The surface in question is a patch of aromatic rings interspersed with charges, built from helices and the loops that join them. It belongs to a HEPN domain-containing protein from Thermoprotei, and the sequence shown may be only one domain of it. The binder was a nanobody. Every structure and every verdict here was computed, and no experiment stands behind any of them.

Target sequence: MKKELVDAFKDRALRFFEEAVSDLDKGWYDFAVFHLEQSLQLALKAALLEKKGSYPFTHDIDELINSLADTRLVGLRDRNRELVTLLKVAYTGSIYSPDYYDKEVAVKLVELVKECLKVLGVWKG

Starting nanobody: QVQLVESGGGVVQAGGSLRLSCAASGSISNIRRAAWYRQAPGNVRRLVAAILSSGDRTNYEDSVRGRFTISRDNAENTVSLQMNSLKPEDTAIYYCNVILAGAPDPEDEDSWGQGTQVTVSS

Predicted starting complex, target first:
Amino acid sequence: MKKELVDAFKDRALRFFEEAVSDLDKGWYDFAVFHLEQSLQLALKAALLEKKGSYPFTHDIDELINSLADTRLVGLRDRNRELVTLLKVAYTGSIYSPDYYDKEVAVKLVELVKECLKVLGVWKG
Amino acid sequence: QVQLVESGGGVVQAGGSLRLSCAASGSISNIRRAAWYRQAPGNVRRLVAAILSSGDRTNYEDSVRGRFTISRDNAENTVSLQMNSLKPEDTAIYYCNVILAGAPDPEDEDSWGQGTQVTVSS
């Protein structure tokens, strides 16, 4: 596991976040939430790779947060349970309709994911 | 592991049409999002069109809306971009991108093609 891979994951996470903000500005709320999920998932995997040398083979954000065991992230998730559930459903897409993602949800998720990315060290300055 | 190969690029006169194709090797049944991006010389890569598997939702950059159509065909493992009424400002390298669910490695989740050149002469 190399620092280069960690940095690549962080750069991709930031790129997805920026794409989500662009989607939000265009009113593409389902696309925005999908890209926010990708951003957070990659940032969690980068942190696990950096801190523990590997990450579990899962795409479940809850499992990734639990594996990282950062109390700040656990707290952010627990205080925002409903939003995190909507975020996870955007990735899986199994039973969820894109009509459940409106501007209010997308804006709240941008802010939540931004706070998570700050904790995970994706913003370098 | 998914490998993407773009084709269909070339030189075309303004007002013309091209159809870009992106062929995937391996299973693509887990595609969550497919997209086409483009990069003009000296610029960053920018989204052109995307399709989400949930609800077959499509979105387009404003400059291509009504002229370009993104589609996917799971039976043929392809993602396509039909480009009509081409303009010189559409000149760019076009990249296919797919995002998969269930891939074991993040490098396999976010797969990119090598790009295909589109040149629109005035």

Both chains are numbered sequentially as shown, not by an antibody scheme.

On the target, Trp28, Asp30, Phe31 and Phe34 form one side of the site. Glu19 and His35 lie nearby, Tyr91 to Tyr96 form an edge, and Phe9, Arg12, Arg15, Leu42 and Lys45 complete the rest. In the starting model, the binder's CDR1 placed Arg32 at the target's Phe34 and Tyr91, and Arg33 at Glu19. Its CDR2 covered Phe31 with Ala50, Leu52 and Asn59, while Arg57 paired with Asp30. The long CDR3 reached Phe16 with Ile99, Phe9 with Pro106 and the two arginines with Asp110. This design was the first baseline.

## S54A

The first mutant carried one substitution in CDR2, S54A, and it ranked better than the baseline. Ser54 had used its side chain to hydrogen-bond to the backbone of the target's Gly93. Ala54 gave that up and rested against the target's Tyr96 instead. A small nonpolar side chain probably suits an aromatic neighbor. S54A was carried forward into the baseline.

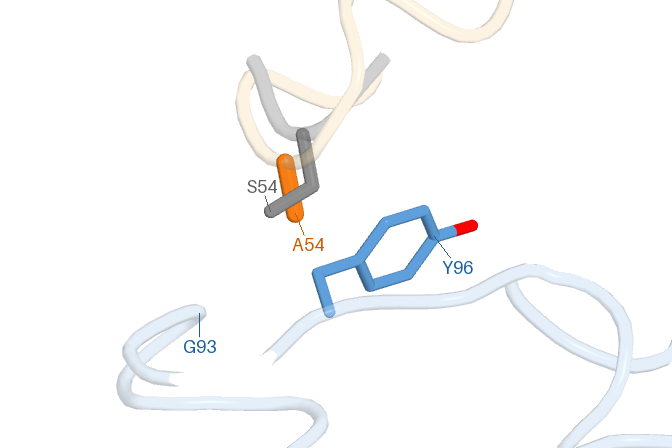
S54A in close-up, with the old side chain in gray, the new one in orange and the target's Gly93 and Tyr96 in blue. Only one of the repeated predictions is pictured each time, with dashes for its possible hydrogen bonds; the discussion ignores those that don't recur across predictions.

## L52R

Also in CDR2, L52R came out far behind the baseline in the prediction. Leu52 had been in contact with the target's Asp30, Phe31 and Phe34. With arginine there, the model gave no placement firm enough to read contacts from. A likely reason is that a charged side chain fits poorly between two phenylalanines. The baseline stayed as it was.

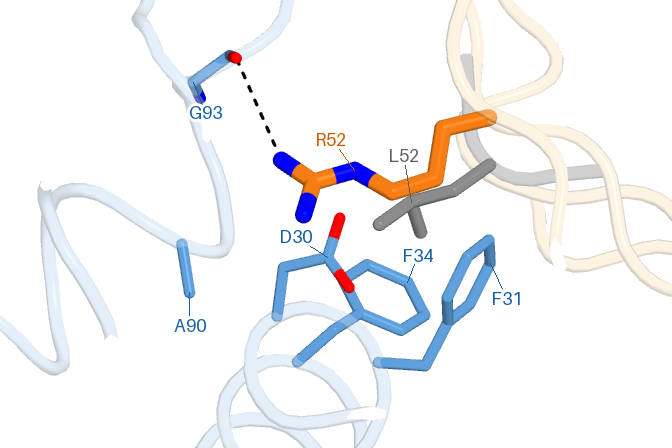
L52R in close-up, with the target's Asp30, Phe31, Phe34, Ala90 and Gly93.

## L52V with L100K

This mutant paired L52V in CDR2 with L100K in CDR3, and it was computed to be strongly unfavorable. Leu52 held its place over the target's Asp30, Phe31 and Phe34, while Leu100 made only slight contact with Tyr91. Neither replacement could be placed reliably. Valine is still nonpolar but smaller, so it may have filled the spot less well, though the pair does not show which substitution did the damage. The baseline was unchanged.

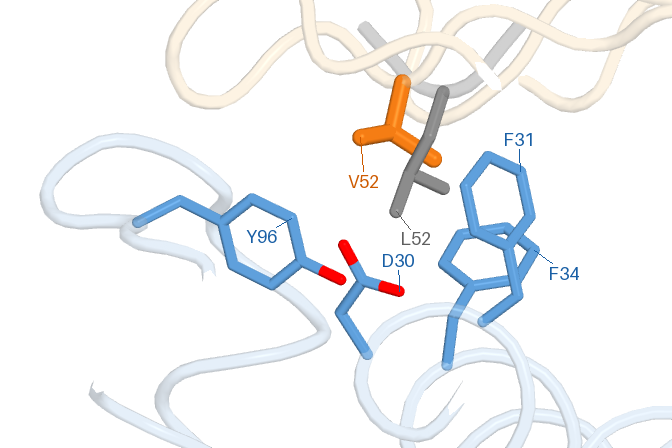
L52V in close-up, with the target's Asp30, Phe31, Phe34 and Tyr96.

## R33V with G102A

Here R33V in CDR1 came together with G102A in CDR3, and the double mutant ranked far worse. Arg33 had formed a salt bridge with the target's Glu19, lain against Phe34 and hydrogen-bonded to His35. Gly102 had offered a backbone hydrogen bond to His59. No dependable pose emerged for the mutant. Valine carries no charge to answer Glu19, which may be part of the story, but G102A was never tested apart from it. Neither was kept.

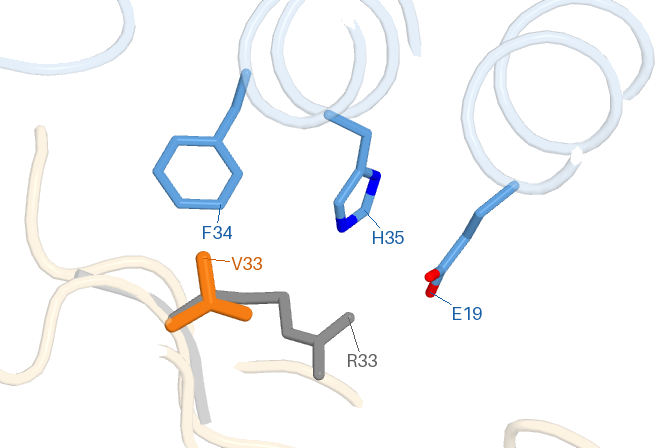
R33V laid onto the earlier design's pose, with the target's Glu19, Phe34 and His35.

## P104E with D110E

Two CDR3 substitutions, P104E and D110E, arrived together, and the mutant was a better predicted binder than the baseline. Pro104 had only grazed the target's Phe57, whereas Glu104 lay firmly against it. Asp110 had a salt bridge with Arg12; Glu110 bridged both Arg12 and Arg15. Glutamate keeps the negative charge on a longer side chain, which could explain the added partner. Elsewhere, Arg57 now also touched Phe31. The share owed to each substitution is unknown, and both joined the baseline.

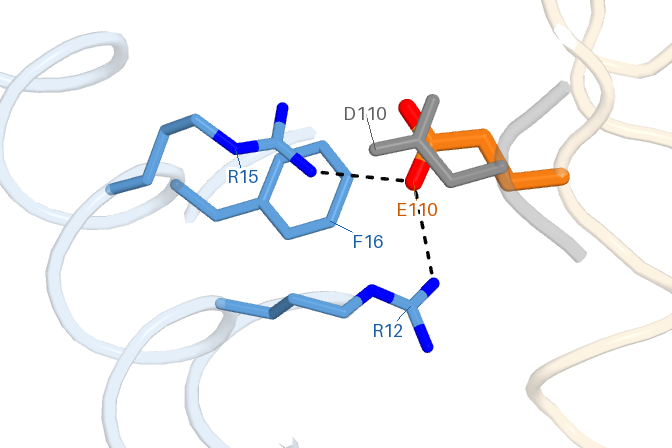
D110E in close-up, with the target's Arg12, Arg15 and Phe16.

## I51F with L52H

Neighbors in CDR2 changed together here, I51F and L52H, and the result was expected to hurt binding severely. Ile51 had made little contact with the target's Phe31, while Leu52 was still set against Asp30, Phe31 and Phe34. The mutant had no trustworthy placement. Histidine is more polar than leucine, which may suit this greasy spot less, but the larger Phe51 could equally be to blame. The baseline stood.

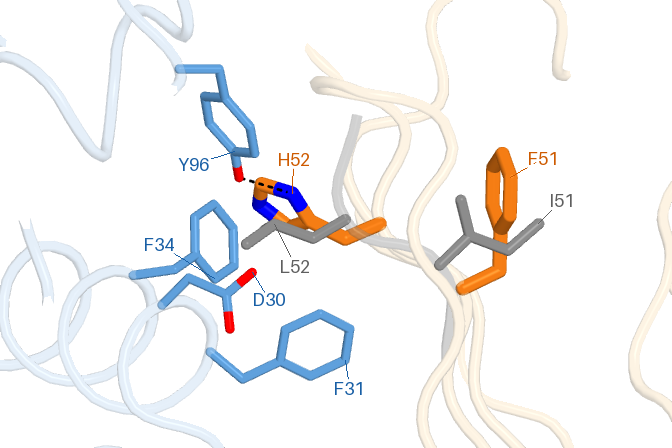
L52H and I51F in close-up, with the target's Asp30, Phe31, Phe34 and Tyr96.

## R57Y with E104I

R57Y in CDR2 and E104I in CDR3 made a mutant that ranked worse. Arg57 had paired with the target's Asp30 and lain along Phe31 and Tyr96; Tyr57 touched Pro98 instead. Glu104 had rested on Phe57, and Ile104 found no lasting contact. Tyrosine has no positive charge to offer Asp30, a plausible cost, although E104I may have contributed too. Neither was carried forward.

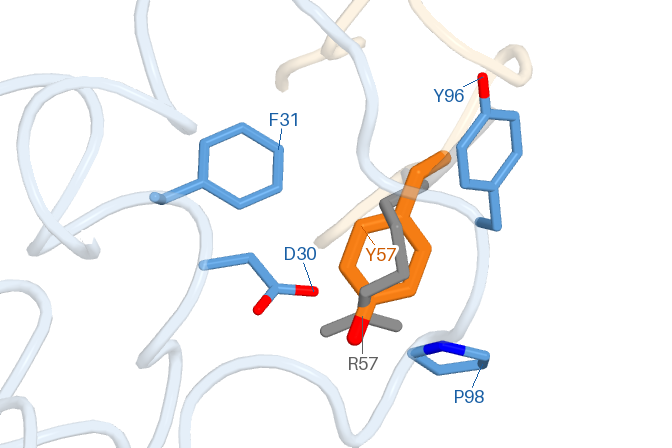
R57Y in close-up, with the target's Asp30, Phe31, Tyr96 and Pro98.

## A101G with E109S

Both substitutions in this mutant, A101G and E109S, lay in CDR3, and it came out ahead of the baseline in the prediction. Residue 101 made only marginal contact with the target's Tyr91 before and after. Glu109 had hydrogen-bonded to His59, and Ser109 did so to Arg12. Around them, Leu100 gained a backbone hydrogen bond to Tyr91, and Glu104 gained one to Lys45 along with contact to Thr58. The loop seems to have settled better as a whole, but the contacts do not say which substitution was responsible. Both entered the baseline.

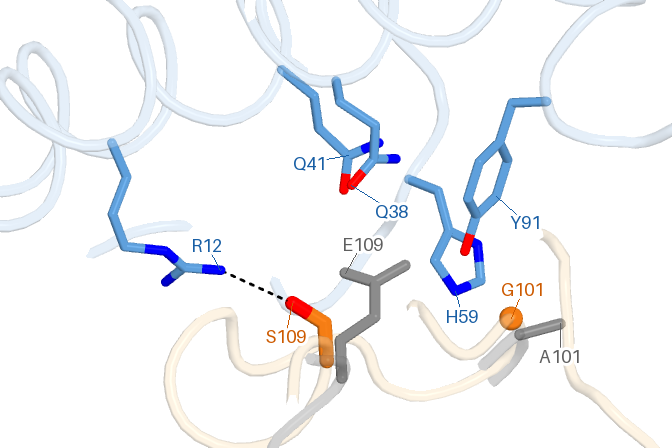
E109S and A101G in close-up, with the target's Arg12, Gln38, Gln41, His59 and Tyr91.

## R33L with I99E

R33L in CDR1 was joined by I99E in CDR3, and the mutant was a far poorer predicted binder. Arg33 had its salt bridge with the target's Glu19 and its contacts with Phe34 and His35. Ile99 sat against Phe16 and Phe34. Neither new side chain could be placed with confidence. The swap took a charge away beside Glu19 and put one beside two phenylalanines, and either move might account for the drop. The baseline held.

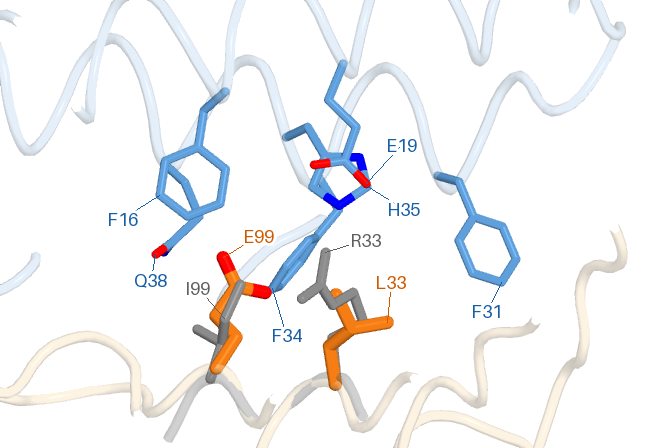
R33L and I99E laid onto the earlier design's pose, with the target's Phe16, Glu19, Phe31, Phe34, His35 and Gln38.

## R57K with N59H

This CDR2 pair, R57K and N59H, was computed to be unfavorable. Lys57 lost the salt bridge with the target's Asp30 and made only faint contact there and with Phe31. His59 kept Asn59's contacts with Trp28 and Phe31 and added a hydrogen bond to Asp30. Leu100's backbone bond to Tyr91 disappeared. Lysine has arginine's charge, so charge alone seems not to be enough at position 57, if that was the substitution that mattered. The baseline was kept.

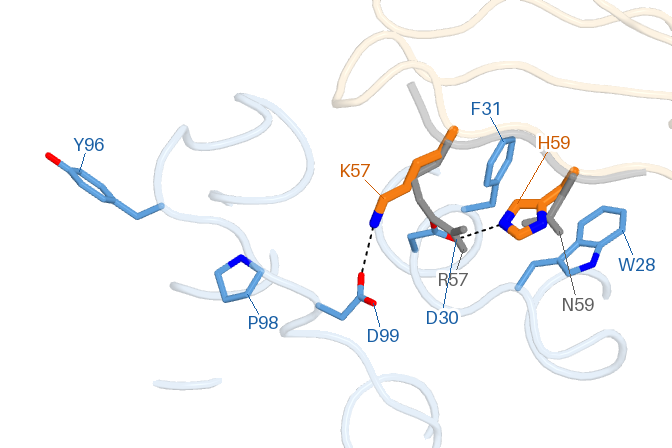
N59H and R57K in close-up, with the target's Trp28, Asp30, Phe31, Tyr96, Pro98 and Asp99.

## L100F with P106T

With L100F and P106T, both in CDR3, the mutant fell behind the baseline in the prediction. Leu100 lost its backbone bond to the target's Tyr91, and Phe100 had no steady partner. Pro106 had touched Phe9, Leu42, Lys45 and Tyr55 and made a backbone hydrogen bond to Arg12; Thr106 only brushed His59. Glu104 lost its contacts with Lys45, Phe57 and Thr58. Glu107 did gain a salt bridge with Lys45, and Asp108 a hydrogen bond to His59. Threonine is more polar than proline, perhaps a poorer match for Phe9 and Leu42. Neither substitution was kept.

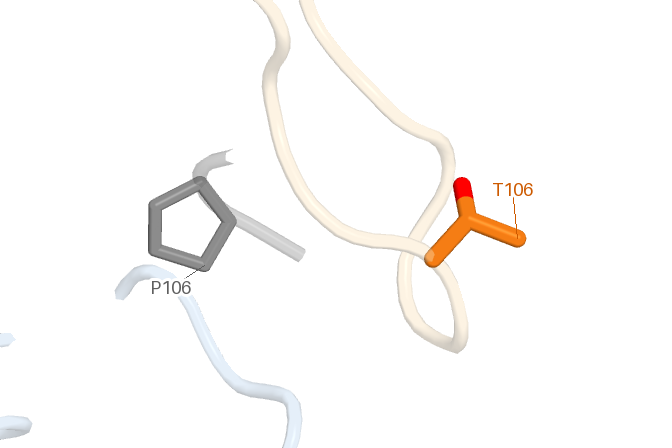
P106T with the old binder laid onto the new pose, where no target residue is close enough to be drawn.

## A50G

A single CDR2 substitution, A50G, was predicted to bind about as well as the baseline. Ala50 had leaned on the target's Phe31, and Gly50 hardly reached it. Asn59 gained a hydrogen bond to Asp30, while Arg33 lost its salt bridge with Glu19 and Leu100 its backbone bond to Tyr91. Those losses look costly, and the contacts do not explain why the ranking held level. Ala50 remained in the baseline.

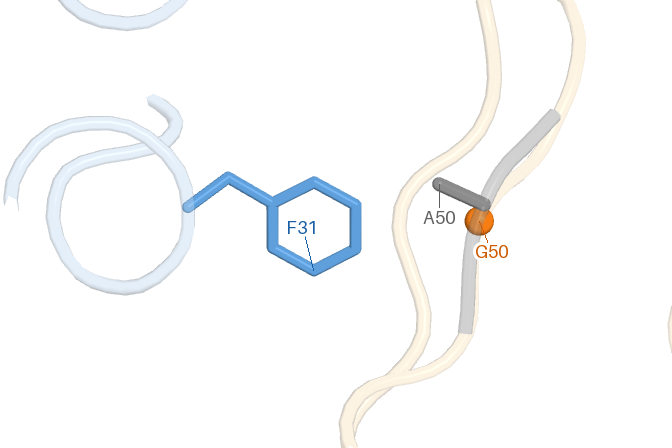
A50G in close-up, with the target's Phe31.

## N59F

N59F, alone in CDR2, ranked far worse. Phe59 kept the contacts with the target's Trp28 and Phe31 and added Asp30, yet the whole pose shifted. Arg32 let go of Tyr91, and Arg33 lost its contact with Phe34. Leu47 gained Phe31, and Glu104 gained Phe9 and a salt bridge with Lys45. Phenylalanine is much bulkier than asparagine, so it may have pushed the binder out of register. The baseline did not change.

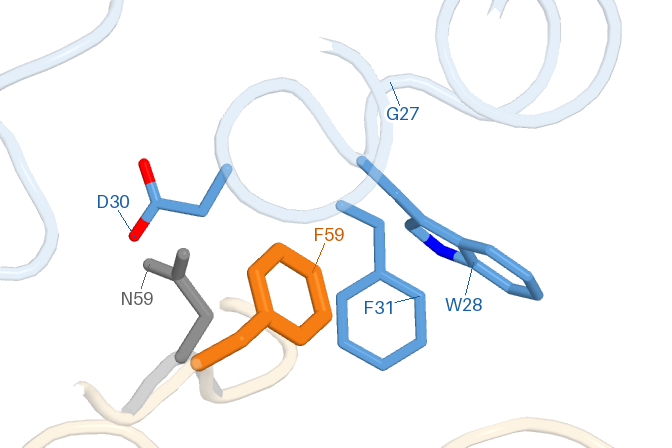
N59F with the old binder laid onto the new pose, showing the target's Gly27, Trp28, Asp30 and Phe31.

## E104F with P106F

CDR3 took two aromatic substitutions here, E104F and P106F, and the mutant was a poorer predicted binder than the baseline. Glu104's contacts with the target's Phe57 and Thr58, and its backbone bond to Lys45, were lost, with nothing steady in their place. Phe106 only skimmed Phe57 and His59, far from Pro106's broad contact. Leu100 and Asp105 also lost their hydrogen bonds, though Glu107 gained one to Tyr55 and Asp108 one to Gln38. The added bulk may have displaced the loop. Neither was adopted.

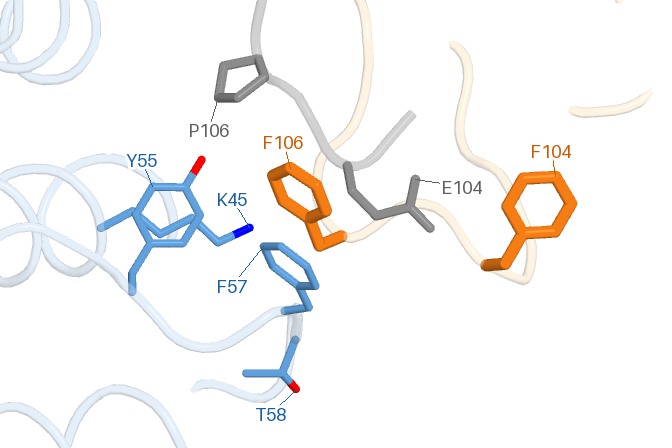
P106F and E104F with the old binder laid onto the new pose, showing the target's Lys45, Tyr55, Phe57 and Thr58.

## R33M with N59H

R33M in CDR1 and N59H in CDR2 together were expected to hurt a great deal. Met33 made only weak contact with the target's Glu19, Phe31 and His35, where Arg33 had held a salt bridge. His59 again kept Trp28 and Phe31 and bonded to Asp30. The pose moved, and Arg32, Tyr37 and Leu52 all lost contacts, while Pro106 gained Leu5. Methionine is long but uncharged, which probably left Glu19 unanswered. The baseline stayed put.

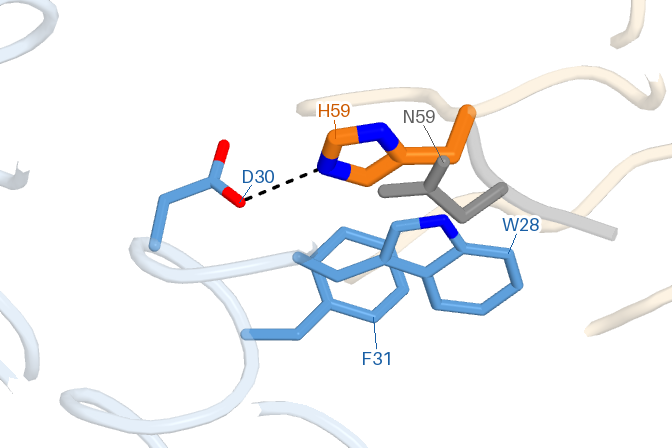
N59H in close-up, with the target's Trp28, Asp30 and Phe31.

## G55V

G55V, a lone substitution in CDR2, ranked worse than the baseline. Gly55 had lightly touched the target's Tyr96, and Val55 lightly touched Asp30 instead. Nearby Ala54 lost its contact with Tyr96, and Arg32 its contact with Tyr91. The extra bulk of valine may have disturbed this close approach. Gly55 was retained.

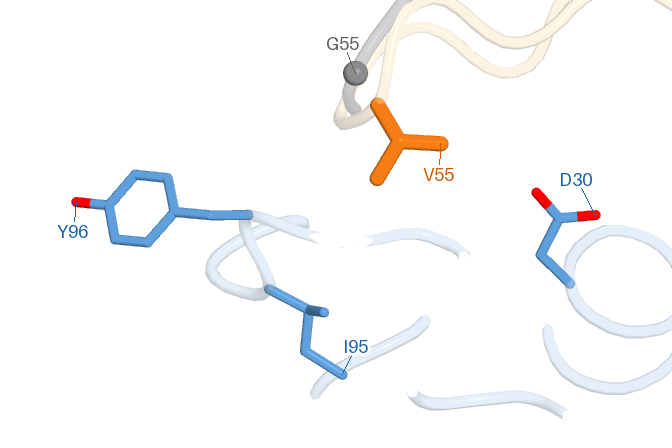
G55V in close-up, with the target's Asp30, Ile95 and Tyr96.

## The final baseline

The overall best design was therefore the one carrying S54A, A101G, P104E, E109S and D110E. It ranked far better than the starting nanobody, and its predicted interface is held with moderate confidence.

Final design: QVQLVESGGGVVQAGGSLRLSCAASGSISNIRRAAWYRQAPGNVRRLVAAILSAGDRTNYEDSVRGRFTISRDNAENTVSLQMNSLKPEDTAIYYCNVILGGAEDPEDSESWGQGTQVTVSS

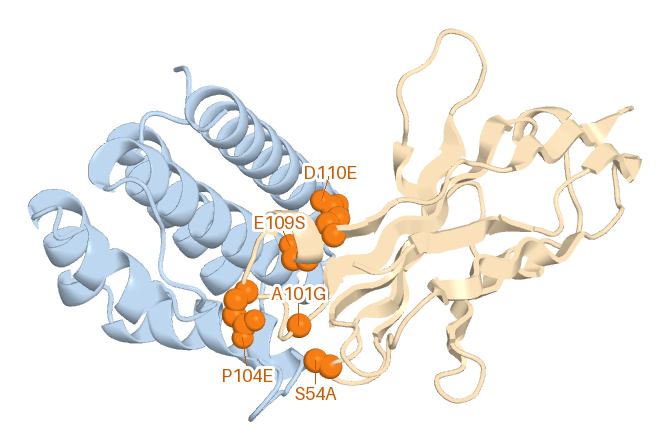
The whole final complex, with the target in pale blue, the binder in pale orange and the side chains that differ from the start as orange spheres.

## What this target wants from a binder

The predictions favored a nonpolar side chain of leucine's size at position 52, facing the target's Phe31 and Phe34. Arginine alone failed there, while valine and histidine failed in company. Ile99 and Pro106 filled similar greasy spots, though their replacements were tested only in pairs.

Arginine was favored at 33, facing Glu19, and at 57, facing Asp30. Every replacement fared worse, always alongside another substitution. Lysine's poor showing at 57 hints that the right charge is not sufficient. On the other side, the target's Arg12 and Arg15 appeared to welcome an acid at 110, with glutamate in the better design, though it came in with P104E.

Small residues were favored where the binder runs close to Tyr96: alanine over serine at 54, and glycine over valine at 55, each tested alone. Position 50 tolerated alanine or glycine. At 59, asparagine was favored; phenylalanine alone was strongly disfavored, and histidine appeared only in losing pairs.

In CDR3, glutamate at 104, glycine at 101 and serine at 109 all belonged to improved designs, but none was isolated. What the predictions advise against is charge facing the phenylalanines, uncharged side chains facing Glu19 or Asp30, and added bulk at 55 or 59.